# Designing an antibody against a DUF721 protein

The target is a DUF721 domain-containing protein from Schleiferiaceae: MKRKNELSLGEVLQLLKKKYGWGDKMMEVAAKNAWYRILGPVAQNHTINISYERQTLTIHLNSSVLREELWMYKEKLIKAINEEIGQEEIVVKNIVLL

The starting antibody Fv, numbered sequentially along each chain: VH: QVQLQQSGADLVRPGASVKLSCTASGFTITDYFMHWVKQRPEQGLEWIGRIELENGDTKYAPKFQDKATLTADTSSNTAYLQLSSLTSEDTAVYYCGRGLGLDSWGQGTTLTVSS VL: DIVMTQSQKLMSTSVGDRVSITCKASQIIYFFLAWYQQKPGQSPKPLIYLADDRHTGVPDRFTGSGSGTDFTLTINNVQSDDLADYFCLQFNSAPLTFGAGTKLELK

Here is the predicted structure of the unmutated complex.
Amino acid sequence: MKRKNELSLGEVLQLLKKKYGWGDKMMEVAAKNAWYRILGPVAQNHTINISYERQTLTIHLNSSVLREELWMYKEKLIKAINEEIGQEEIVVKNIVLL
Amino acid sequence: QVQLQQSGADLVRPGASVKLSCTASGFTITDYFMHWVKQRPEQGLEWIGRIELENGDTKYAPKFQDKATLTADTSSNTAYLQLSSLTSEDTAVYYCGRGLGLDSWGQGTTLTVSS
Amino acid sequence: DIVMTQSQKLMSTSVGDRVSITCKASQIIYFFLAWYQQKPGQSPKPLIYLADDRHTGVPDRFTGSGSGTDFTLTINNVQSDDLADYFCLQFNSAPLTFGAGTKLELK
């Protein structure tokens, strides 16, 4: 660990984020962005809304076909979302498709 | 068990239109994306488009936008591919398929466009 | 459009060998890749979906691997029944696009 008595405000904030992790809002934004990047136009055309709470990403879809097929891909989606976010800690532990 | 039964081989003249059918058993077509794919020996497999019947959404590959029309009849559990203004370039085998990633395929329909 | 490149058009092998067929996407497609086997006069047979999941009834000697842009279909202990054309498909974004195929034949 670097000596702390010489840190800038930015460096202190980074150390606090590493110590306590991302705040809930940062995790929410990152998870939503990853969802749209991974699924692209399919997500944009079929996603009604997304919410994030307690490491669970809840996606409301306007297609029952897409919901059923993505449910089968759930574990791969979770892995891809966390890899796209690129944080050391797991941001999304579960996906709920409504 | 999942099956996609396609209509039989067809021989048509240039300039005509044709409507190919794909009847599903073992599932309901409104529950899946339904796709059509063209295959020629030198050009390989080409995706034509897909239809989602629950909401009426269709997507076409750009090169088929003015050539192909995807429809379906939910009462007969049958998807259709209509091809218009046929030319020799439309001579191919046409497959239907289901699901986001084409997890089941029909047996194919050979279309021959000849004078 | 996403271009799917199978750099090997033809591969010669012997029964019992291990072969690897590659497929490269022109942009990231994550895990939205499928592999198909096709024999003359037949429709494509699904082998692998989601990059590495075998379809029902596909022998364990068929293995899919990779993610992102670089994908591999590996056939261990090749059997004479495995001699066919092999295609990849990306289904991350429309238009869906196929590789040009790799033909596996006996030496």

All structures and binding effects here come from a predictive model, not from laboratory measurements.

## The light chain at target Tyr73 and Ile38

What happens on changing light-chain Phe31 to Val, where the ring rests against target Tyr73, Lys76, Leu77 and Ala80? The variant is predicted to bind more weakly, so the starting design remains the baseline. The model cannot place it reliably, but valine is probably too short to cover this patch.

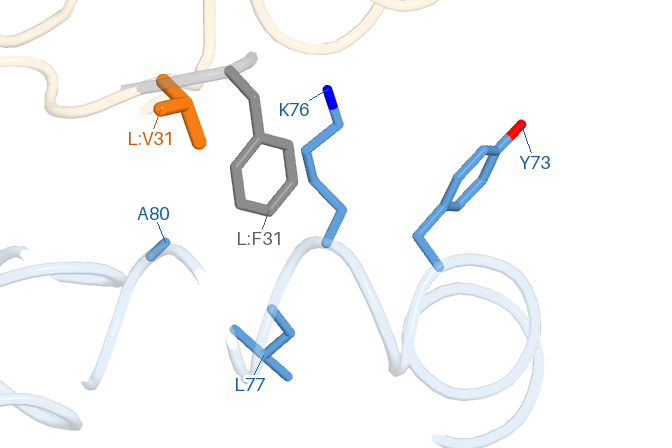
Light-chain Phe31 to Val, with the old side chain gray, the new one orange, and target Tyr73, Lys76, Leu77 and Ala80 blue. Each close-up shows one of several predicted models, with close polar atoms joined by dashes; the text follows the consensus of the predictions, so the two can differ.

How about light-chain Asn92 to Gln, lengthening an amide that hydrogen-bonds to the backbone of target Ile38? The predicted effect is strongly positive, and this becomes the baseline. Glutamine makes the same bond, so the contacts do not explain the gain.

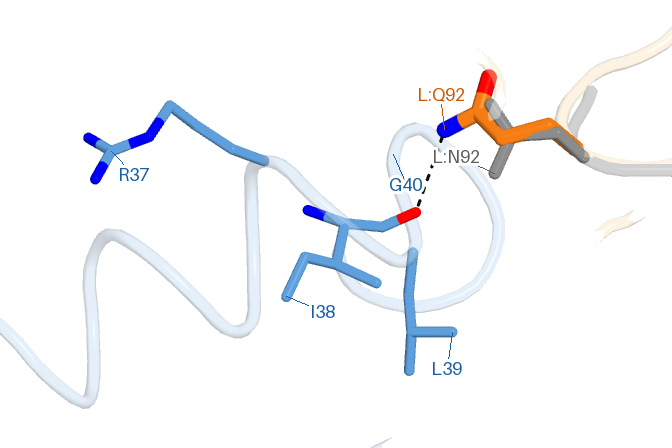
Light-chain Asn92 to Gln, beside target Arg37, Ile38, Leu39 and Gly40.

## The second loops of both chains

Heavy-chain Glu54 lies against target Ser64, hydrogen-bonding to its side chain and backbone. What does Glu54 to Leu do? It underperforms in silico and is dropped. Leucine only grazes the serine, though heavy-chain Glu52 gains contact with target Val65. A greasy side chain probably suits this polar spot poorly.

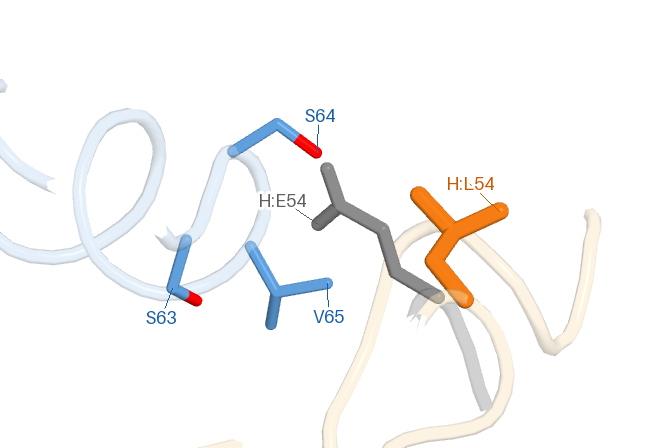
Heavy-chain Glu54 to Leu, beside target Ser63, Ser64 and Val65.

What about heavy-chain Glu52 to Gln, neutralizing a residue that hydrogen-bonds to target Ser63? The edit is computed to be unfavorable. That bond survives, heavy-chain Asp57 gains one to target His46, and light-chain Ser93 meets target Pro41, which leaves the decline unexplained.

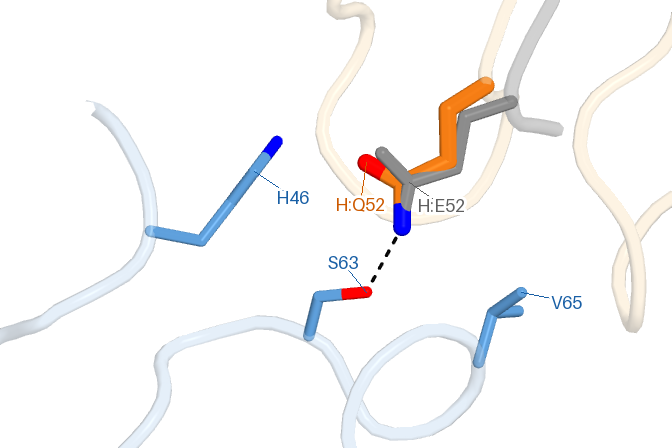
Heavy-chain Glu52 to Gln, near target His46, Ser63 and Val65.

How does heavy-chain Glu54 to Ile fare, putting a branched hydrocarbon where glutamate bonds to target Ser64? It is predicted to be harmful. Isoleucine finds no lasting contact with the target, again suggesting a poor site for a nonpolar group.

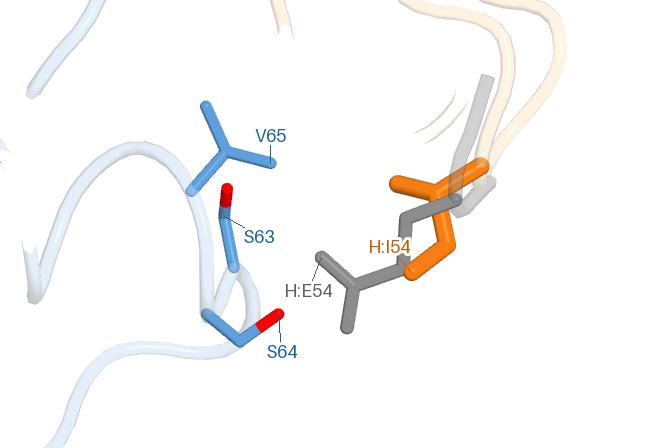
Heavy-chain Glu54 to Ile, beside target Ser63, Ser64 and Val65.

Light-chain Leu50 sits against target Tyr73 and Lys76. Does Leu50 to Val matter? Predicted binding is about the same, and the baseline stands. Valine keeps both contacts, while light-chain Tyr49 reaches target Tyr73 and heavy-chain Leu100 leaves it. A smaller hydrophobic residue seems sufficient.

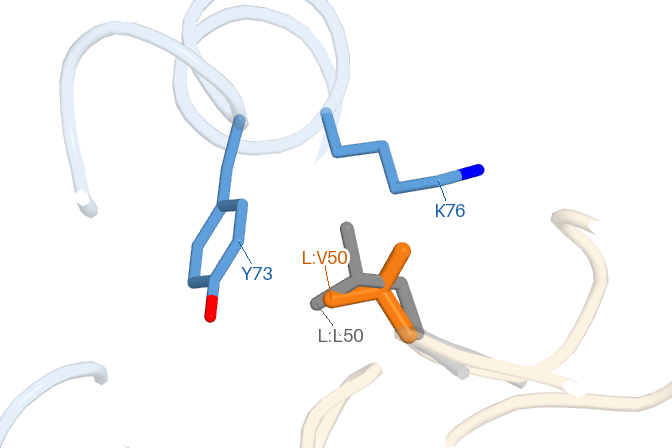
Light-chain Leu50 to Val, with target Tyr73 and Lys76.

And heavy-chain Glu54 to Thr, trading the carboxylate bonded to target Ser64 for a hydroxyl? The edit is predicted to be harmless, with no gain to carry forward. Threonine only brushes target Ser64 and Val65. Since it too gives up the hydrogen bonds, polarity may matter more here than the bonds themselves.

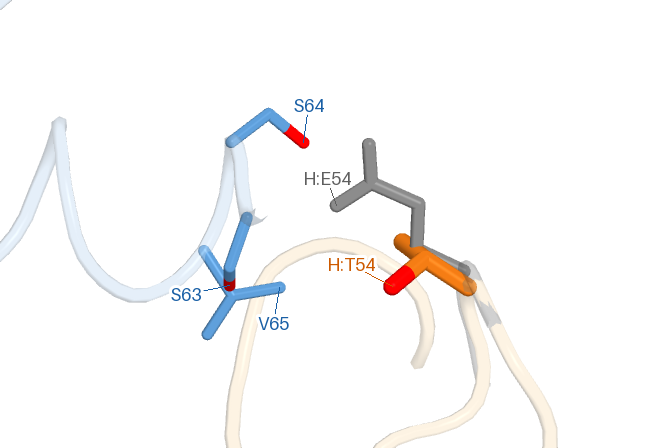
Heavy-chain Glu54 to Thr, beside target Ser63, Ser64 and Val65.

## Around target Ser63 and Val65

What comes of heavy-chain Phe33 to Tyr, adding a hydroxyl to the ring that covers target Val65? The predicted effect is negative. The contact remains, and heavy-chain Glu52 now touches that valine too. The contacts offer no clear cause, though partly burying a hydroxyl could be costly.

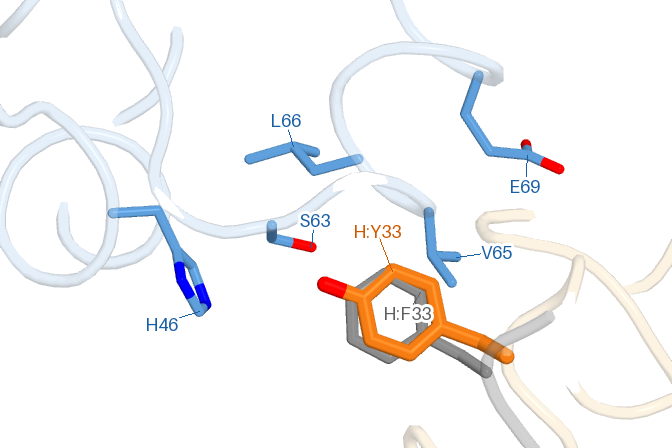
Heavy-chain Phe33 to Tyr, near target Val65, Leu66 and Glu69.

What if the edit is heavy-chain Glu52 to Tyr, replacing the acid bonded to target Ser63 with a ring? This variant is predicted to bind far more weakly. No dependable arrangement of the complex emerges, perhaps because the rigid ring is too bulky.

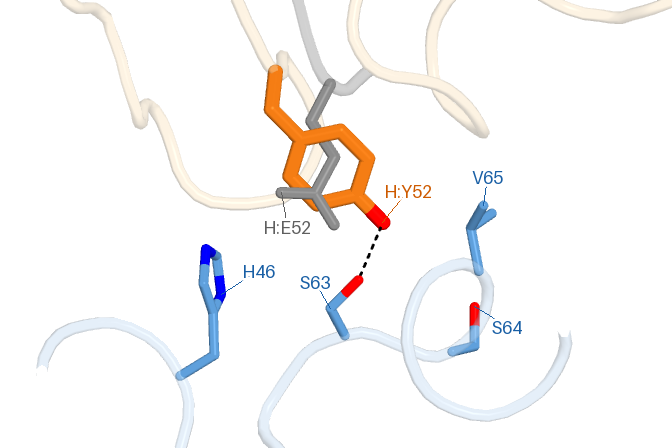
Heavy-chain Glu52 to Tyr, near target His46, Ser63, Ser64 and Val65.

## From target Arg37 to Val42

Light-chain Tyr30 lies across target Arg37, Ile38 and Glu84, hydrogen-bonding to the last. How does Tyr30 to His compare? It underperforms badly in silico. Histidine retains only the Ile38 contact, and heavy-chain Leu100 loses target Tyr73. The smaller ring probably cannot bridge to the glutamate as tyrosine's hydroxyl does.

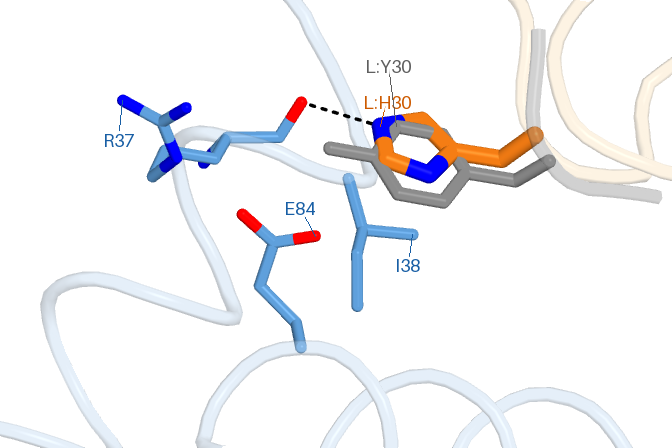
Light-chain Tyr30 to His, with target Arg37, Ile38 and Glu84.

Heavy-chain Arg50 only skims target Val42, so what does Arg50 to Lys change? It is computed to be unfavorable despite keeping the charge. Lysine makes no stable target contact. So small a loss explains little, though arginine may help support the neighboring antibody loops.

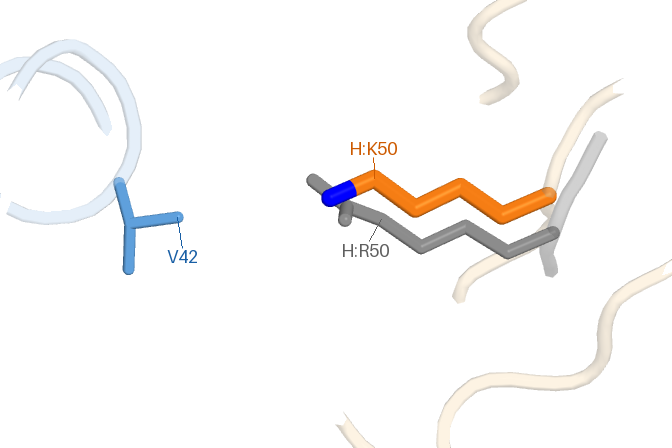
Heavy-chain Arg50 to Lys, near target Val42.

## Target Glu69 and Lys76

What follows from heavy-chain Gly99 to Ser, adding a side chain where glycine scarcely reaches target Glu69? The design is predicted to bind more tightly and becomes the baseline. Serine hardly touches that glutamate either, but heavy-chain Asp103 is no longer close to it. Heavy-chain Phe33 also gains target Leu66, while heavy-chain Leu100 loses target Tyr73. The benefit may be indirect, with a shifted loop easing repulsion between the two acids.

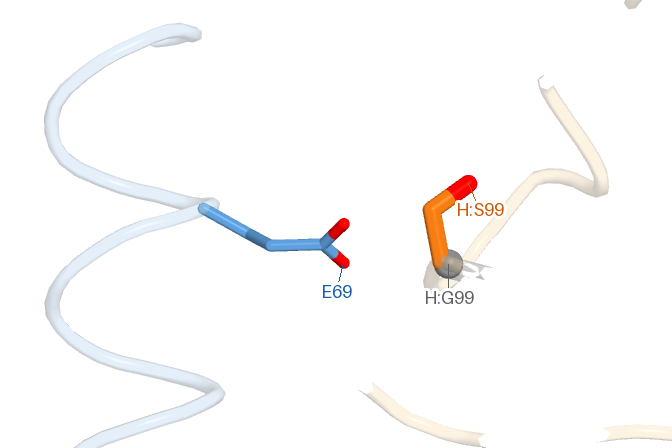
Heavy-chain Gly99 to Ser, near target Glu69.

Light-chain Asp52 forms a salt bridge with target Lys76. What is the effect of Asp52 to Tyr? It is predicted to be very harmful. Tyrosine makes only glancing contact with the lysine, and light-chain Phe91 loses target Tyr73, although heavy-chain Leu100 settles against target Glu69. The missing charge pair is the likeliest cause.

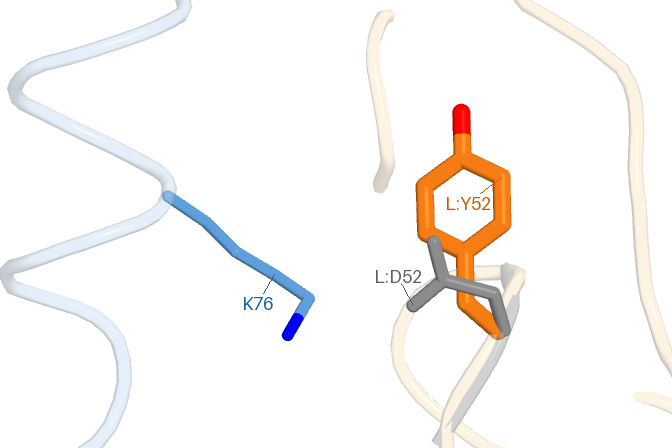
Light-chain Asp52 to Tyr, with target Lys76.

## The light chain's third loop

Light-chain Ser93 lightly touches target Pro41. Does Ser93 to Gln make a difference? The computed effect is neutral, so serine stays. Glutamine rests on the proline and heavy-chain Leu100 on target Glu69, but this extra contact apparently adds little.

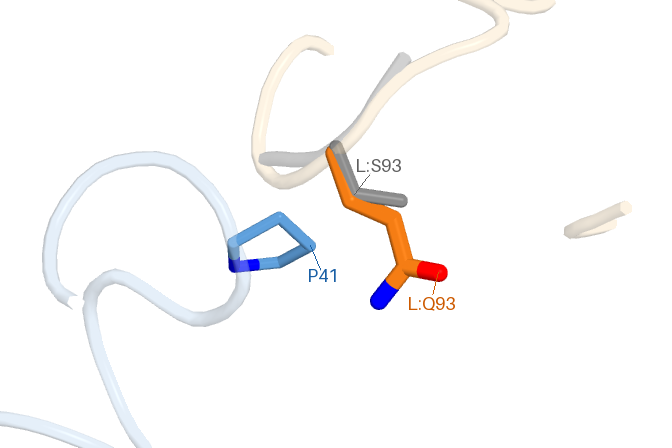
Light-chain Ser93 to Gln, with target Pro41.

What about reverting light-chain Gln92 to Asn, at the hydrogen bond to the backbone of target Ile38? This round is roughly a tie in silico, and glutamine stays. Asparagine keeps the bond and adds a backbone-to-backbone one with target Val42. Heavy-chain Leu100 gains contact with target Val42 and Glu69, while light-chain Phe32 loses target Ile38. Glutamine's earlier advantage may therefore depend on context, which now includes heavy-chain Ser99.

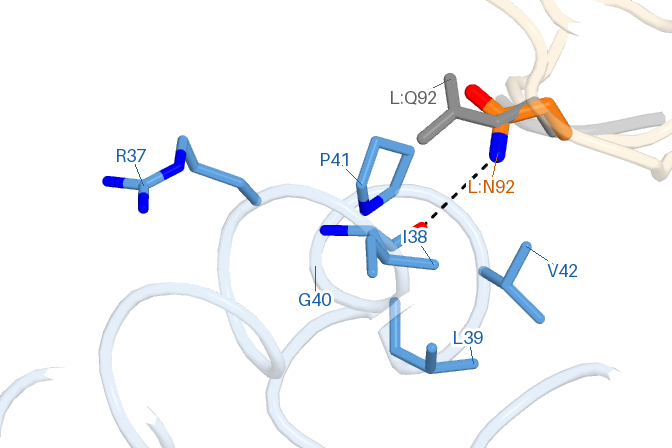
Light-chain Gln92 to Asn, alongside target Arg37 through Val42.

## The heavy chain at target Glu69 and Ser63

Heavy-chain Leu100 hydrogen-bonds to target Glu69 through its backbone. How does Leu100 to Gly fare? The predicted effect is strongly negative, and the model finds no trustworthy placement. Glycine could in principle make the same bond, so leucine's side chain probably supplies packing or steadies the loop.

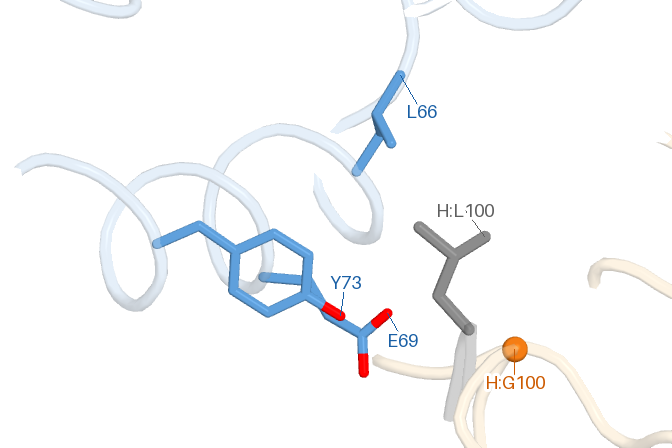
Heavy-chain Leu100 to Gly, overlaid on the baseline's pose with target Leu66, Glu69 and Tyr73.

What happens with heavy-chain Glu52 to Leu, putting a hydrocarbon in place of the acid bonded to target Ser63? It outperforms the baseline in silico and is kept. Leucine nestles against target Val65. Heavy-chain Glu54 takes over the bond to target Ser63 and also meets the valine, while heavy-chain Asp57 bonds to target His46 and heavy-chain Phe33 loses target Leu66. Leucine plausibly adds hydrophobic contact that glutamine cannot match, without tyrosine's bulk.

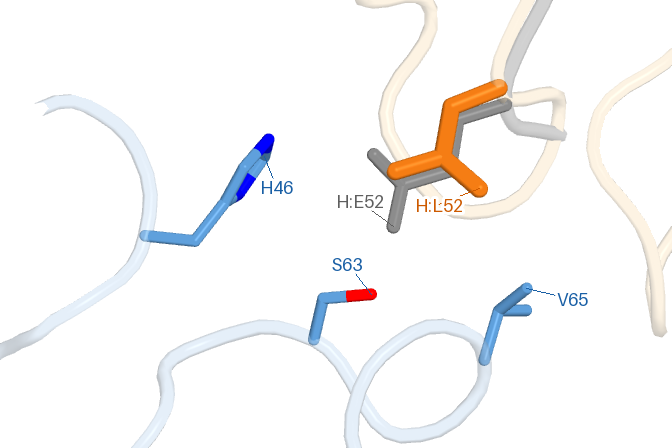
Heavy-chain Glu52 to Leu, near target His46, Ser63 and Val65.

## The whole interface

The best design combines light-chain Asn92 to Gln with heavy-chain Gly99 to Ser and Glu52 to Leu. It is predicted to bind far more tightly than the start, with a confidently modelled interface.

Its sequence is: VH: QVQLQQSGADLVRPGASVKLSCTASGFTITDYFMHWVKQRPEQGLEWIGRILLENGDTKYAPKFQDKATLTADTSSNTAYLQLSSLTSEDTAVYYCGRSLGLDSWGQGTTLTVSS VL: DIVMTQSQKLMSTSVGDRVSITCKASQIIYFFLAWYQQKPGQSPKPLIYLADDRHTGVPDRFTGSGSGTDFTLTINNVQSDDLADYFCLQFQSAPLTFGAGTKLELK

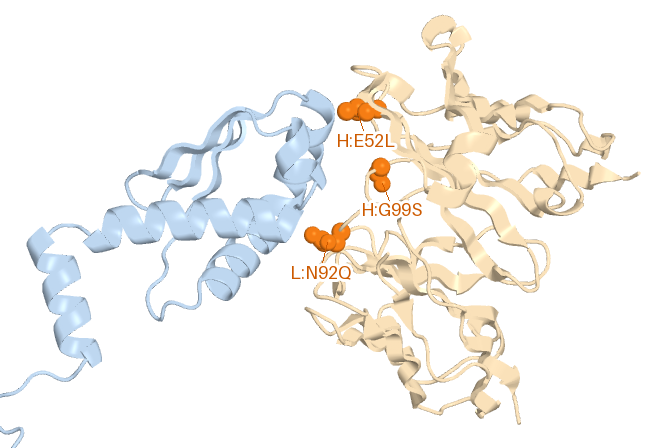
The final complex, with the target pale blue, the antibody pale orange and the changed side chains as orange spheres.

On the light chain, the predictions favor large aromatics: Tyr30 spanning target Ile38 and Glu84, and Phe31 covering the patch around target Tyr73, with Phe32 and Phe91 also touching that tyrosine. They favor an acid at light-chain position 52, which joins Asp53 in pairing with target Lys76. Light-chain positions 50 and 93 look more forgiving, and either amide serves at 92 once heavy-chain Ser99 is present.

On the heavy chain, they favor Phe33 and Leu52 against target Val65, a polar residue at position 54 beside target Ser64, Ser99 and Leu100 near target Glu69, and arginine over lysine at position 50. They argue against shrinking light-chain Tyr30 or Phe31, giving up the light-chain Asp52 salt bridge, or placing tyrosine at heavy-chain 33 or 52, a greasy residue at heavy-chain 54, or glycine at heavy-chain 100.